# Single-residue edits to a nanobody against ribosomal protein bS6

The target is bS6, a protein of the bacterial small ribosomal subunit. Its site consists mainly of β-strands, together with neighbouring loops and a small helical patch. All structures and binding outcomes described here are computed predictions, not measurements.

Target sequence: MSEGGNLRKYELMVIHRPATAEDDVRSHIEEVNKAISDVGTLTTTDFWGKRRFAYEIEKVNEGFYSVFDFEGDNDLLDTLNRSLTLHDAVMRHKIVRMDEN

Starting nanobody: QVQLQESGGGLVQPGGSLRLSCAASGFTFSNYDMYWVRQAPEKGLEWVSTIYALNGRTYYKDSVKGRFTVSRDNAKNTLYLQMNSLKPEDAAQYYCAKGPPADSPSGIVDLGSDYRGQGTQVTVSS

A model of the two together, with the target as the first chain:
């Protein structure tokens, strides 16, 4: 089935658009938590709240930041990447591969 | 030209301490998330620590949490790694790495995909 079945450690950072209601941001964070925990291992979820940045993303200089530490396989990684890319309230995300080879 | 120059490595006993420095130039240091990564012989690059530019929050590989502290001094364009309680498995070439540009697209980021310096060697032996 999946050729990338080895579990690896990742750190996901998500920025939600500042116009998003905070309750909707928190609801989406819980959806991400569940998506990870259903097939992987969620270690940490860290919600920063709304933050201002010195630069612009899509002409906006603030957003809601969340960081997730987790373990998962390539299928989870691809699922998260696609879901976050398609989500209207998500302005930016980065998934950093933290594991060794 | 982006330049990163690591220093502060050396030979220490198990349980010892070292403070690594990374001098940065050629980019607006305060705007970039910064990473420490390491490479032991016959191994790939391994993430050690992240410090976010936005709020200075720090994250660590589990095996170094509580022993290592990353910090930055934006006025001096310098990144630091304080390493305490060093173990033989911490021996490696240590590199700092600049995070991707803030305007880079969303997606998956491999460690060391951006500029990194020449590294500084940490050797731990009894």

Numbering is sequential along each chain and follows no antibody scheme. In the starting design, CDR2 gathers around target Trp48, while CDR3 pairs its backbone with target His93, Ile95 and Arg97. Each mutant is made from, and compared with, the best design so far, called the incumbent.

## R57T

R57T makes predicted binding weaker. In CDR2, Arg57 forms a salt bridge with target Asp46 and rests against Trp48, though it lies near the like-charged target Arg51. Threonine keeps only the Trp48 contact, and binder Leu54 also loses its packing. These losses probably outweigh any relief from repulsion, and Arg57 stays.

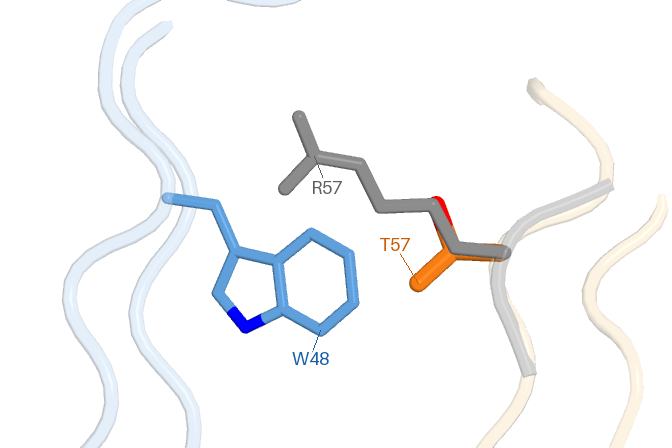
R57T beside target Trp48, with the old binder laid onto the new pose, the old side chain gray, the new one orange and target residues blue. These views use one predicted model apiece and draw its polar contacts as dashes; the description keeps to bonds found in a majority of the models.

## Y35D

The Y35D mutant is expected to bind far less avidly than the incumbent. Tyr35 of CDR1 only grazes target Val96, yet with aspartate the nanobody cannot be placed reliably on the target. So marginal a contact does not explain the loss; the ring may support the nanobody's own binding surface. Tyr35 is retained.

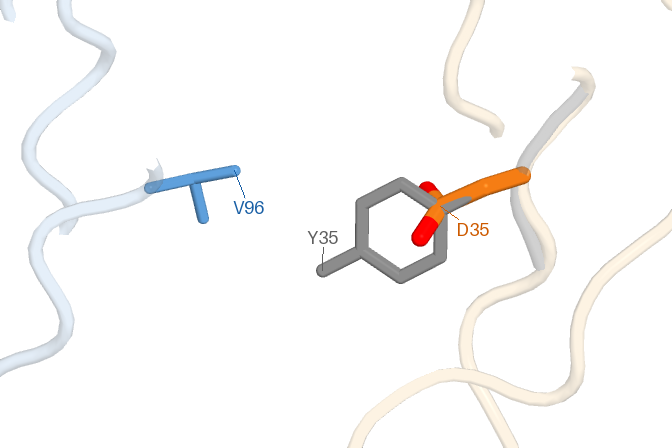
Y35D near target Val96, with the mutant laid onto the earlier design's pose.

## N31R

N31R appears to impair modelled binding. Asn31 in CDR1 has no stable partner, whereas arginine lies against target Tyr55 and forms a backbone hydrogen bond with it. Binder Leu54 gains contacts with target Ala54 and Tyr55, but both it and binder Asn55 leave target Trp48. This seems a poor exchange, and the edit is dropped.

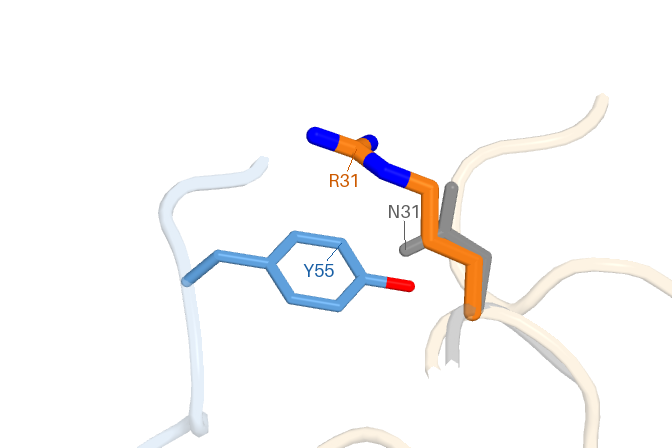
N31R beside target Tyr55, with the old binder laid onto the new pose.

## A102M

Judged against the incumbent, the A102M mutant's predicted hold is firmer. In CDR3, Ala102 touches target Tyr55 and makes a backbone hydrogen bond to Arg92. Methionine gives up that bond but reaches both target Tyr55 and Tyr65. Its long, flexible, nonpolar side chain plausibly fills space between the rings that alanine leaves empty. This mutant becomes the incumbent.

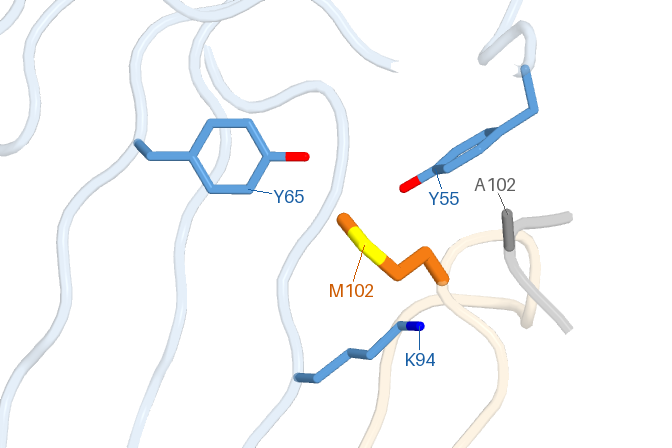
A102M with target Tyr55, Tyr65 and Lys94.

## N31E

N31E makes no appreciable difference to computed binding. Neither asparagine nor glutamate at this CDR1 position keeps a steady contact with the target, so the added charge presumably has little to act on. Asn31 stays.

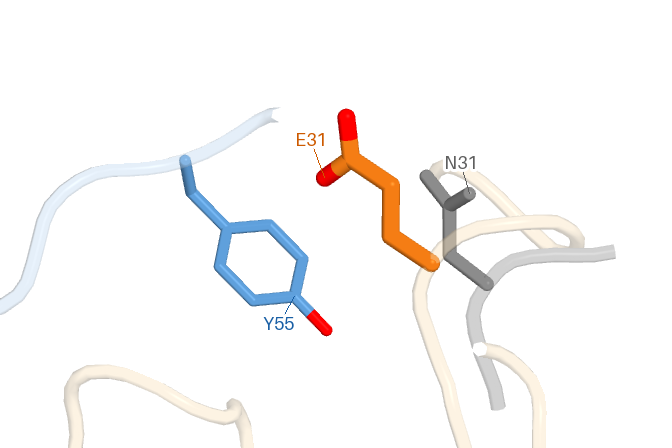
N31E near target Tyr55.

## S106N

The S106N mutant is predicted to bind far less avidly than the incumbent. Ser106 in CDR3 sits against target His93 and hydrogen-bonds to its backbone. Asparagine preserves both interactions and also touches target Arg92. Elsewhere, however, framework Leu45 and Trp47 lose backbone hydrogen bonds to target Glu100 and Asp99, and binder Leu54 leaves target Trp48. The larger side chain may shift the whole nanobody, and the edit is discarded.

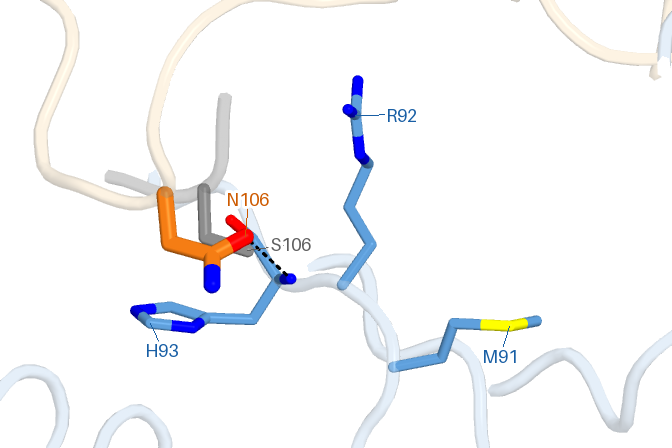
S106N with target Met91, Arg92 and His93.

## T50Y

T50Y appears to impair modelled binding severely. Thr50 in CDR2 hydrogen-bonds to target Glu11, while the tyrosine mutant yields no dependable binding geometry. A bulky ring probably does not fit where the small polar side chain sits. Thr50 is kept.

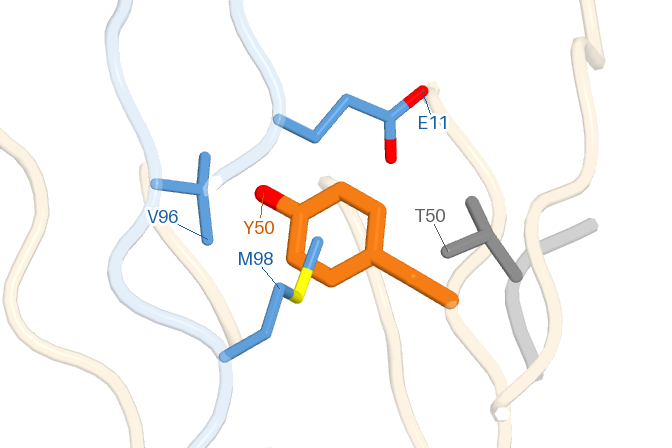
T50Y with target Glu11, Val96 and Met98.

## M102Y

Relative to the incumbent, the M102Y mutant's computed hold is looser. Tyrosine at this CDR3 position makes backbone hydrogen bonds to target Arg92 and Lys94, but loses methionine's packing against target Tyr55 and Tyr65. A rigid ring seems less able than a flexible chain to settle among these aromatic residues. Met102 remains.

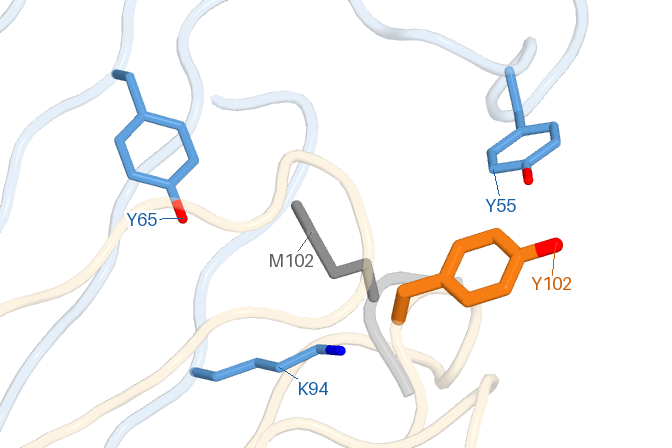
M102Y with target Tyr55, Tyr65 and Lys94.

## P101D

P101D makes predicted binding much stronger. Proline and aspartate at this CDR3 position both make a backbone hydrogen bond to target Lys94, so direct contacts do not explain the gain. Nearby, binder Tyr35 leaves target Val96 and replaces binder Thr50 as a hydrogen-bond partner of target Glu11. Binder Trp47 and Pro100 gain packing against target Lys9 and Met13, respectively, while binder Arg57 leaves target Trp48. Removing the proline ring may let the loop seat differently. The edit joins A102M in the incumbent.

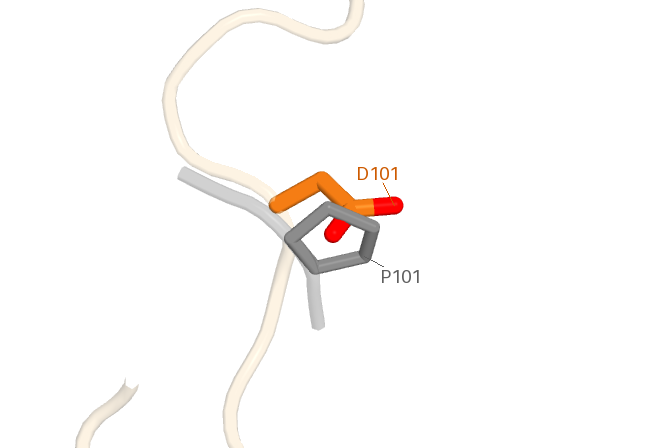
P101D, with no target residue close enough to be drawn.

## N31E on the P101D + A102M background

The N31E mutant is expected to bind about as well as the incumbent. In CDR1, Asn31 now brushes target Ala54, and the longer glutamate rests against it more fully. This contact seems to add little, and the edit is not adopted.

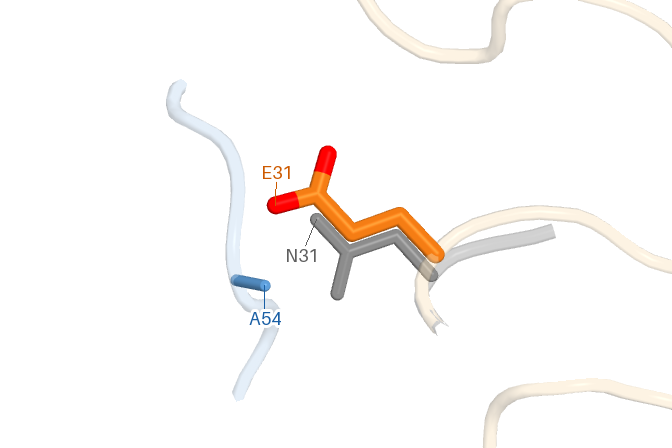
N31E beside target Ala54.

## M102V

M102V appears to impair computed binding greatly. In the current incumbent, binder Met102 nestles among target Met13, Ile15, Tyr55 and Lys94. Valine keeps the backbone hydrogen bond to target Arg92 but packs only against Tyr55, and the CDR3 neighbours Pro100, Asp103 and Pro105 also lose contacts. A short, branched side chain apparently cannot span this pocket, however nonpolar it is. Met102 stays.

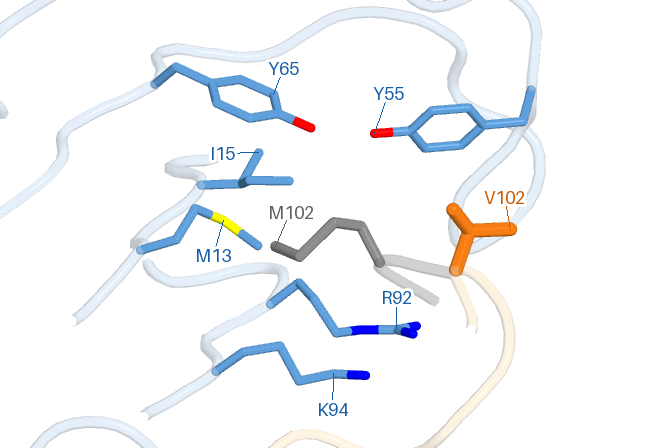
M102V with target Met13, Ile15, Tyr55, Tyr65, Arg92 and Lys94.

## Y59N

Judged against the incumbent, the Y59N mutant's modelled hold is firmer. Tyr59 in CDR2 hydrogen-bonds to target Asp46, whereas asparagine bonds to target Asp69, and binder Arg57 regains its packing against target Trp48. A compact hydrogen-bond donor may suit this acidic patch better than a large ring. The edit is carried forward with P101D + A102M.

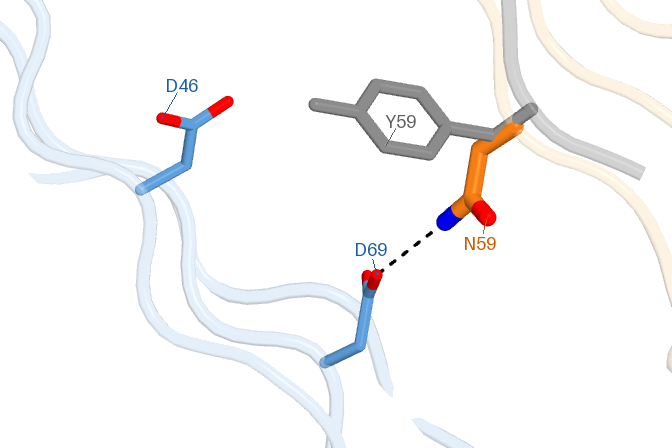
Y59N with target Asp46 and Asp69.

## M102P

M102P makes predicted binding weaker. Proline at this CDR3 position touches only target Tyr55, losing Met13, Ile15, Lys94 and the backbone hydrogen bond to Arg92. Binder Pro100 and Asp103 lose packing too. As with valine, insufficient reach is a plausible cause, and methionine is retained.

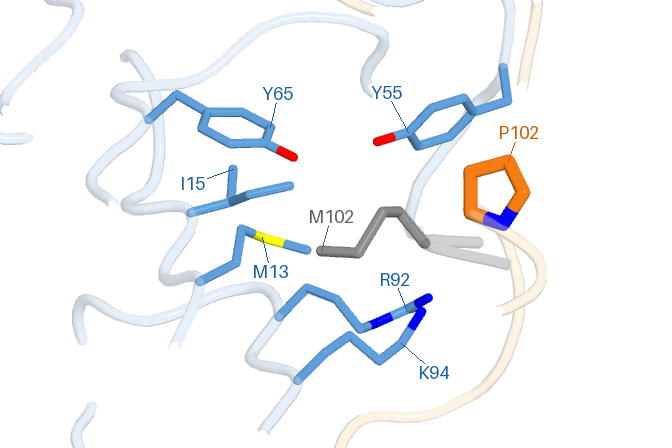
M102P with target Met13, Ile15, Tyr55, Tyr65, Arg92 and Lys94.

## D103E

The D103E mutant is predicted to bind about as well as the incumbent. Either acidic side chain at this CDR3 position lies against target Tyr55. Glutamate adds a backbone hydrogen bond to target Arg92, while binder Arg57 and Met102 lose touch with target Trp48 and Met13, respectively. The changes may cancel, and Asp103 stays.

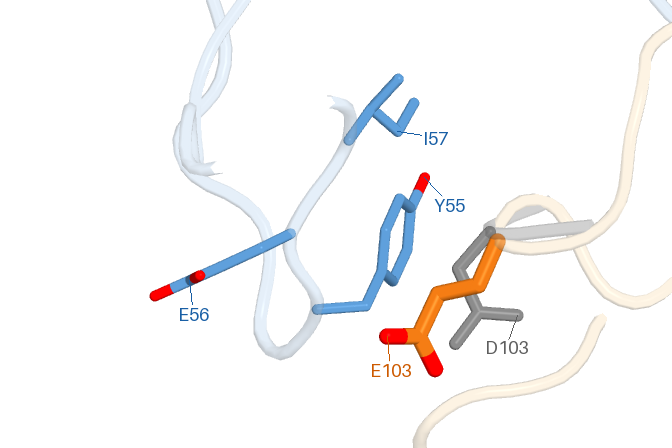
D103E with target Tyr55, Glu56 and Ile57.

## V109M

V109M appears to leave modelled binding essentially unchanged. Both valine and methionine at this CDR3 position pair with the backbone of target Ile95 and Arg97 and contact Val96. The position probably works mainly through its backbone, which the edit preserves. Val109 is kept.

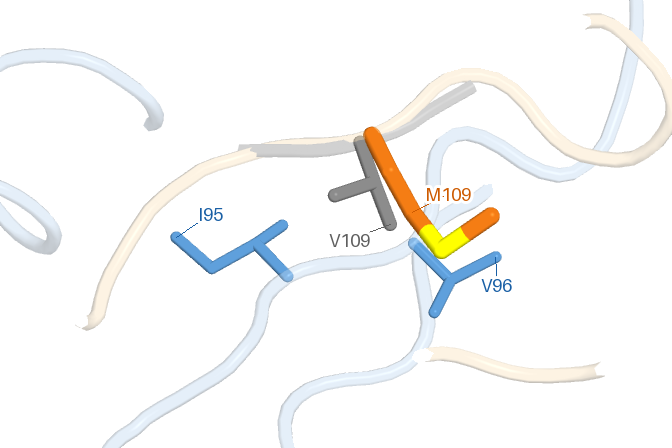
V109M with target Ile95 and Val96.

## G107S

Compared with the incumbent, the G107S mutant's predicted hold is neither firmer nor looser. Serine preserves glycine's backbone pairing between CDR3 and target His93 and Ile95, and adds a hydrogen bond to target Lys94. Binder Arg57 meanwhile leaves target Trp48. The extra bond brings no evident net benefit, and Gly107 remains.

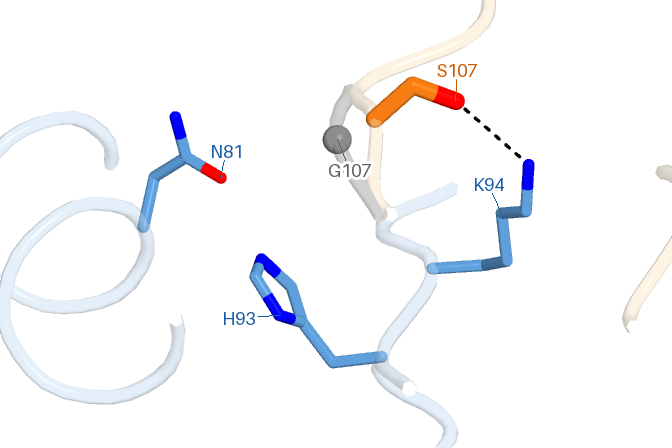
G107S with target Asn81, His93 and Lys94.

## I108V

I108V makes little or no difference to computed binding. Like isoleucine, valine in this part of CDR3 contacts target Leu77 and Asn81 on the helix and Ile95 on the strand, although binder Arg57 again leaves target Trp48. The smaller branched side chain seems sufficient for this patch. The incumbent is unchanged.

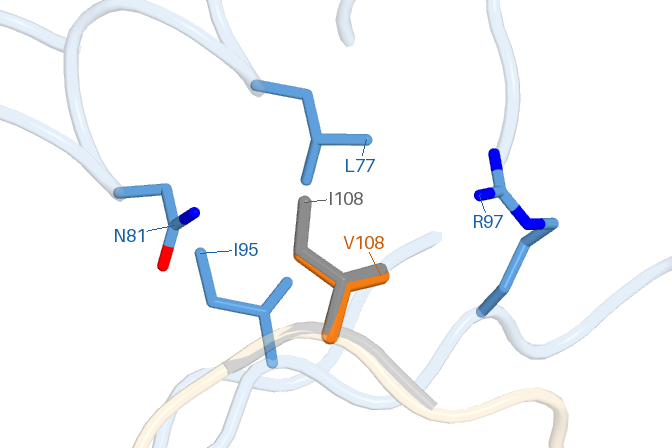
I108V with target Leu77, Asn81, Ile95 and Arg97.

## Y59N + P101D + A102M

The best design overall carries Y59N + P101D + A102M. It is predicted to bind far better than the starting nanobody, through a confidently modelled interface.

Final sequence: QVQLQESGGGLVQPGGSLRLSCAASGFTFSNYDMYWVRQAPEKGLEWVSTIYALNGRTNYKDSVKGRFTVSRDNAKNTLYLQMNSLKPEDAAQYYCAKGPDMDSPSGIVDLGSDYRGQGTQVTVSS

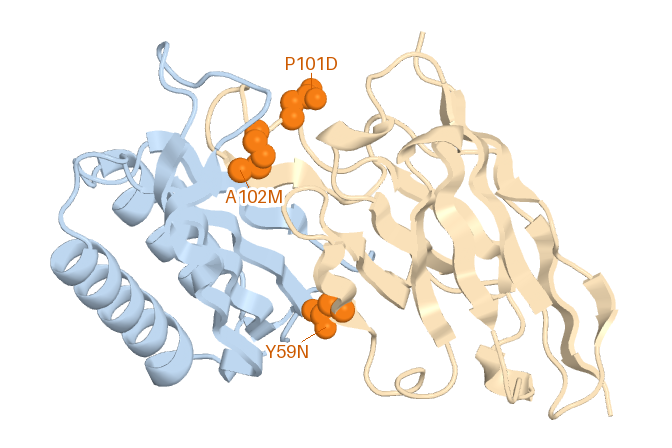
The whole complex, with the target pale blue, the binder pale orange and the Y59N + P101D + A102M side chains as orange spheres.

## What bS6 wants from a binder

The predictions favor a CDR3 that pairs with the target's His93 to Arg97 strand through the backbone of binder positions 107, 109 and 111. Modest side-chain changes are tolerated at 107 to 109, with either isoleucine or valine at 108 covering the helical patch. Binder Asp110 adds a salt bridge to target Arg97, and framework Leu45 and Trp47 hold the loop that follows, though these positions are untested.

Binder position 102 does best with a long, flexible, nonpolar side chain reaching target Met13, Ile15 and Tyr55: methionine outperforms alanine, valine, proline and tyrosine. Aspartate is strongly preferred to proline at 101, perhaps through loop shape. In CDR2, the favored arrangement combines packing around target Trp48 with Arg57 facing target Asp46 and a compact donor, Asn59, facing target Asp69.

The predictions argue against replacing binder Tyr35 with aspartate or enlarging the small polar Thr50 and Ser106. Extra contacts alone are a poor guide, since those gained at binder position 31 bring either no benefit or a net loss.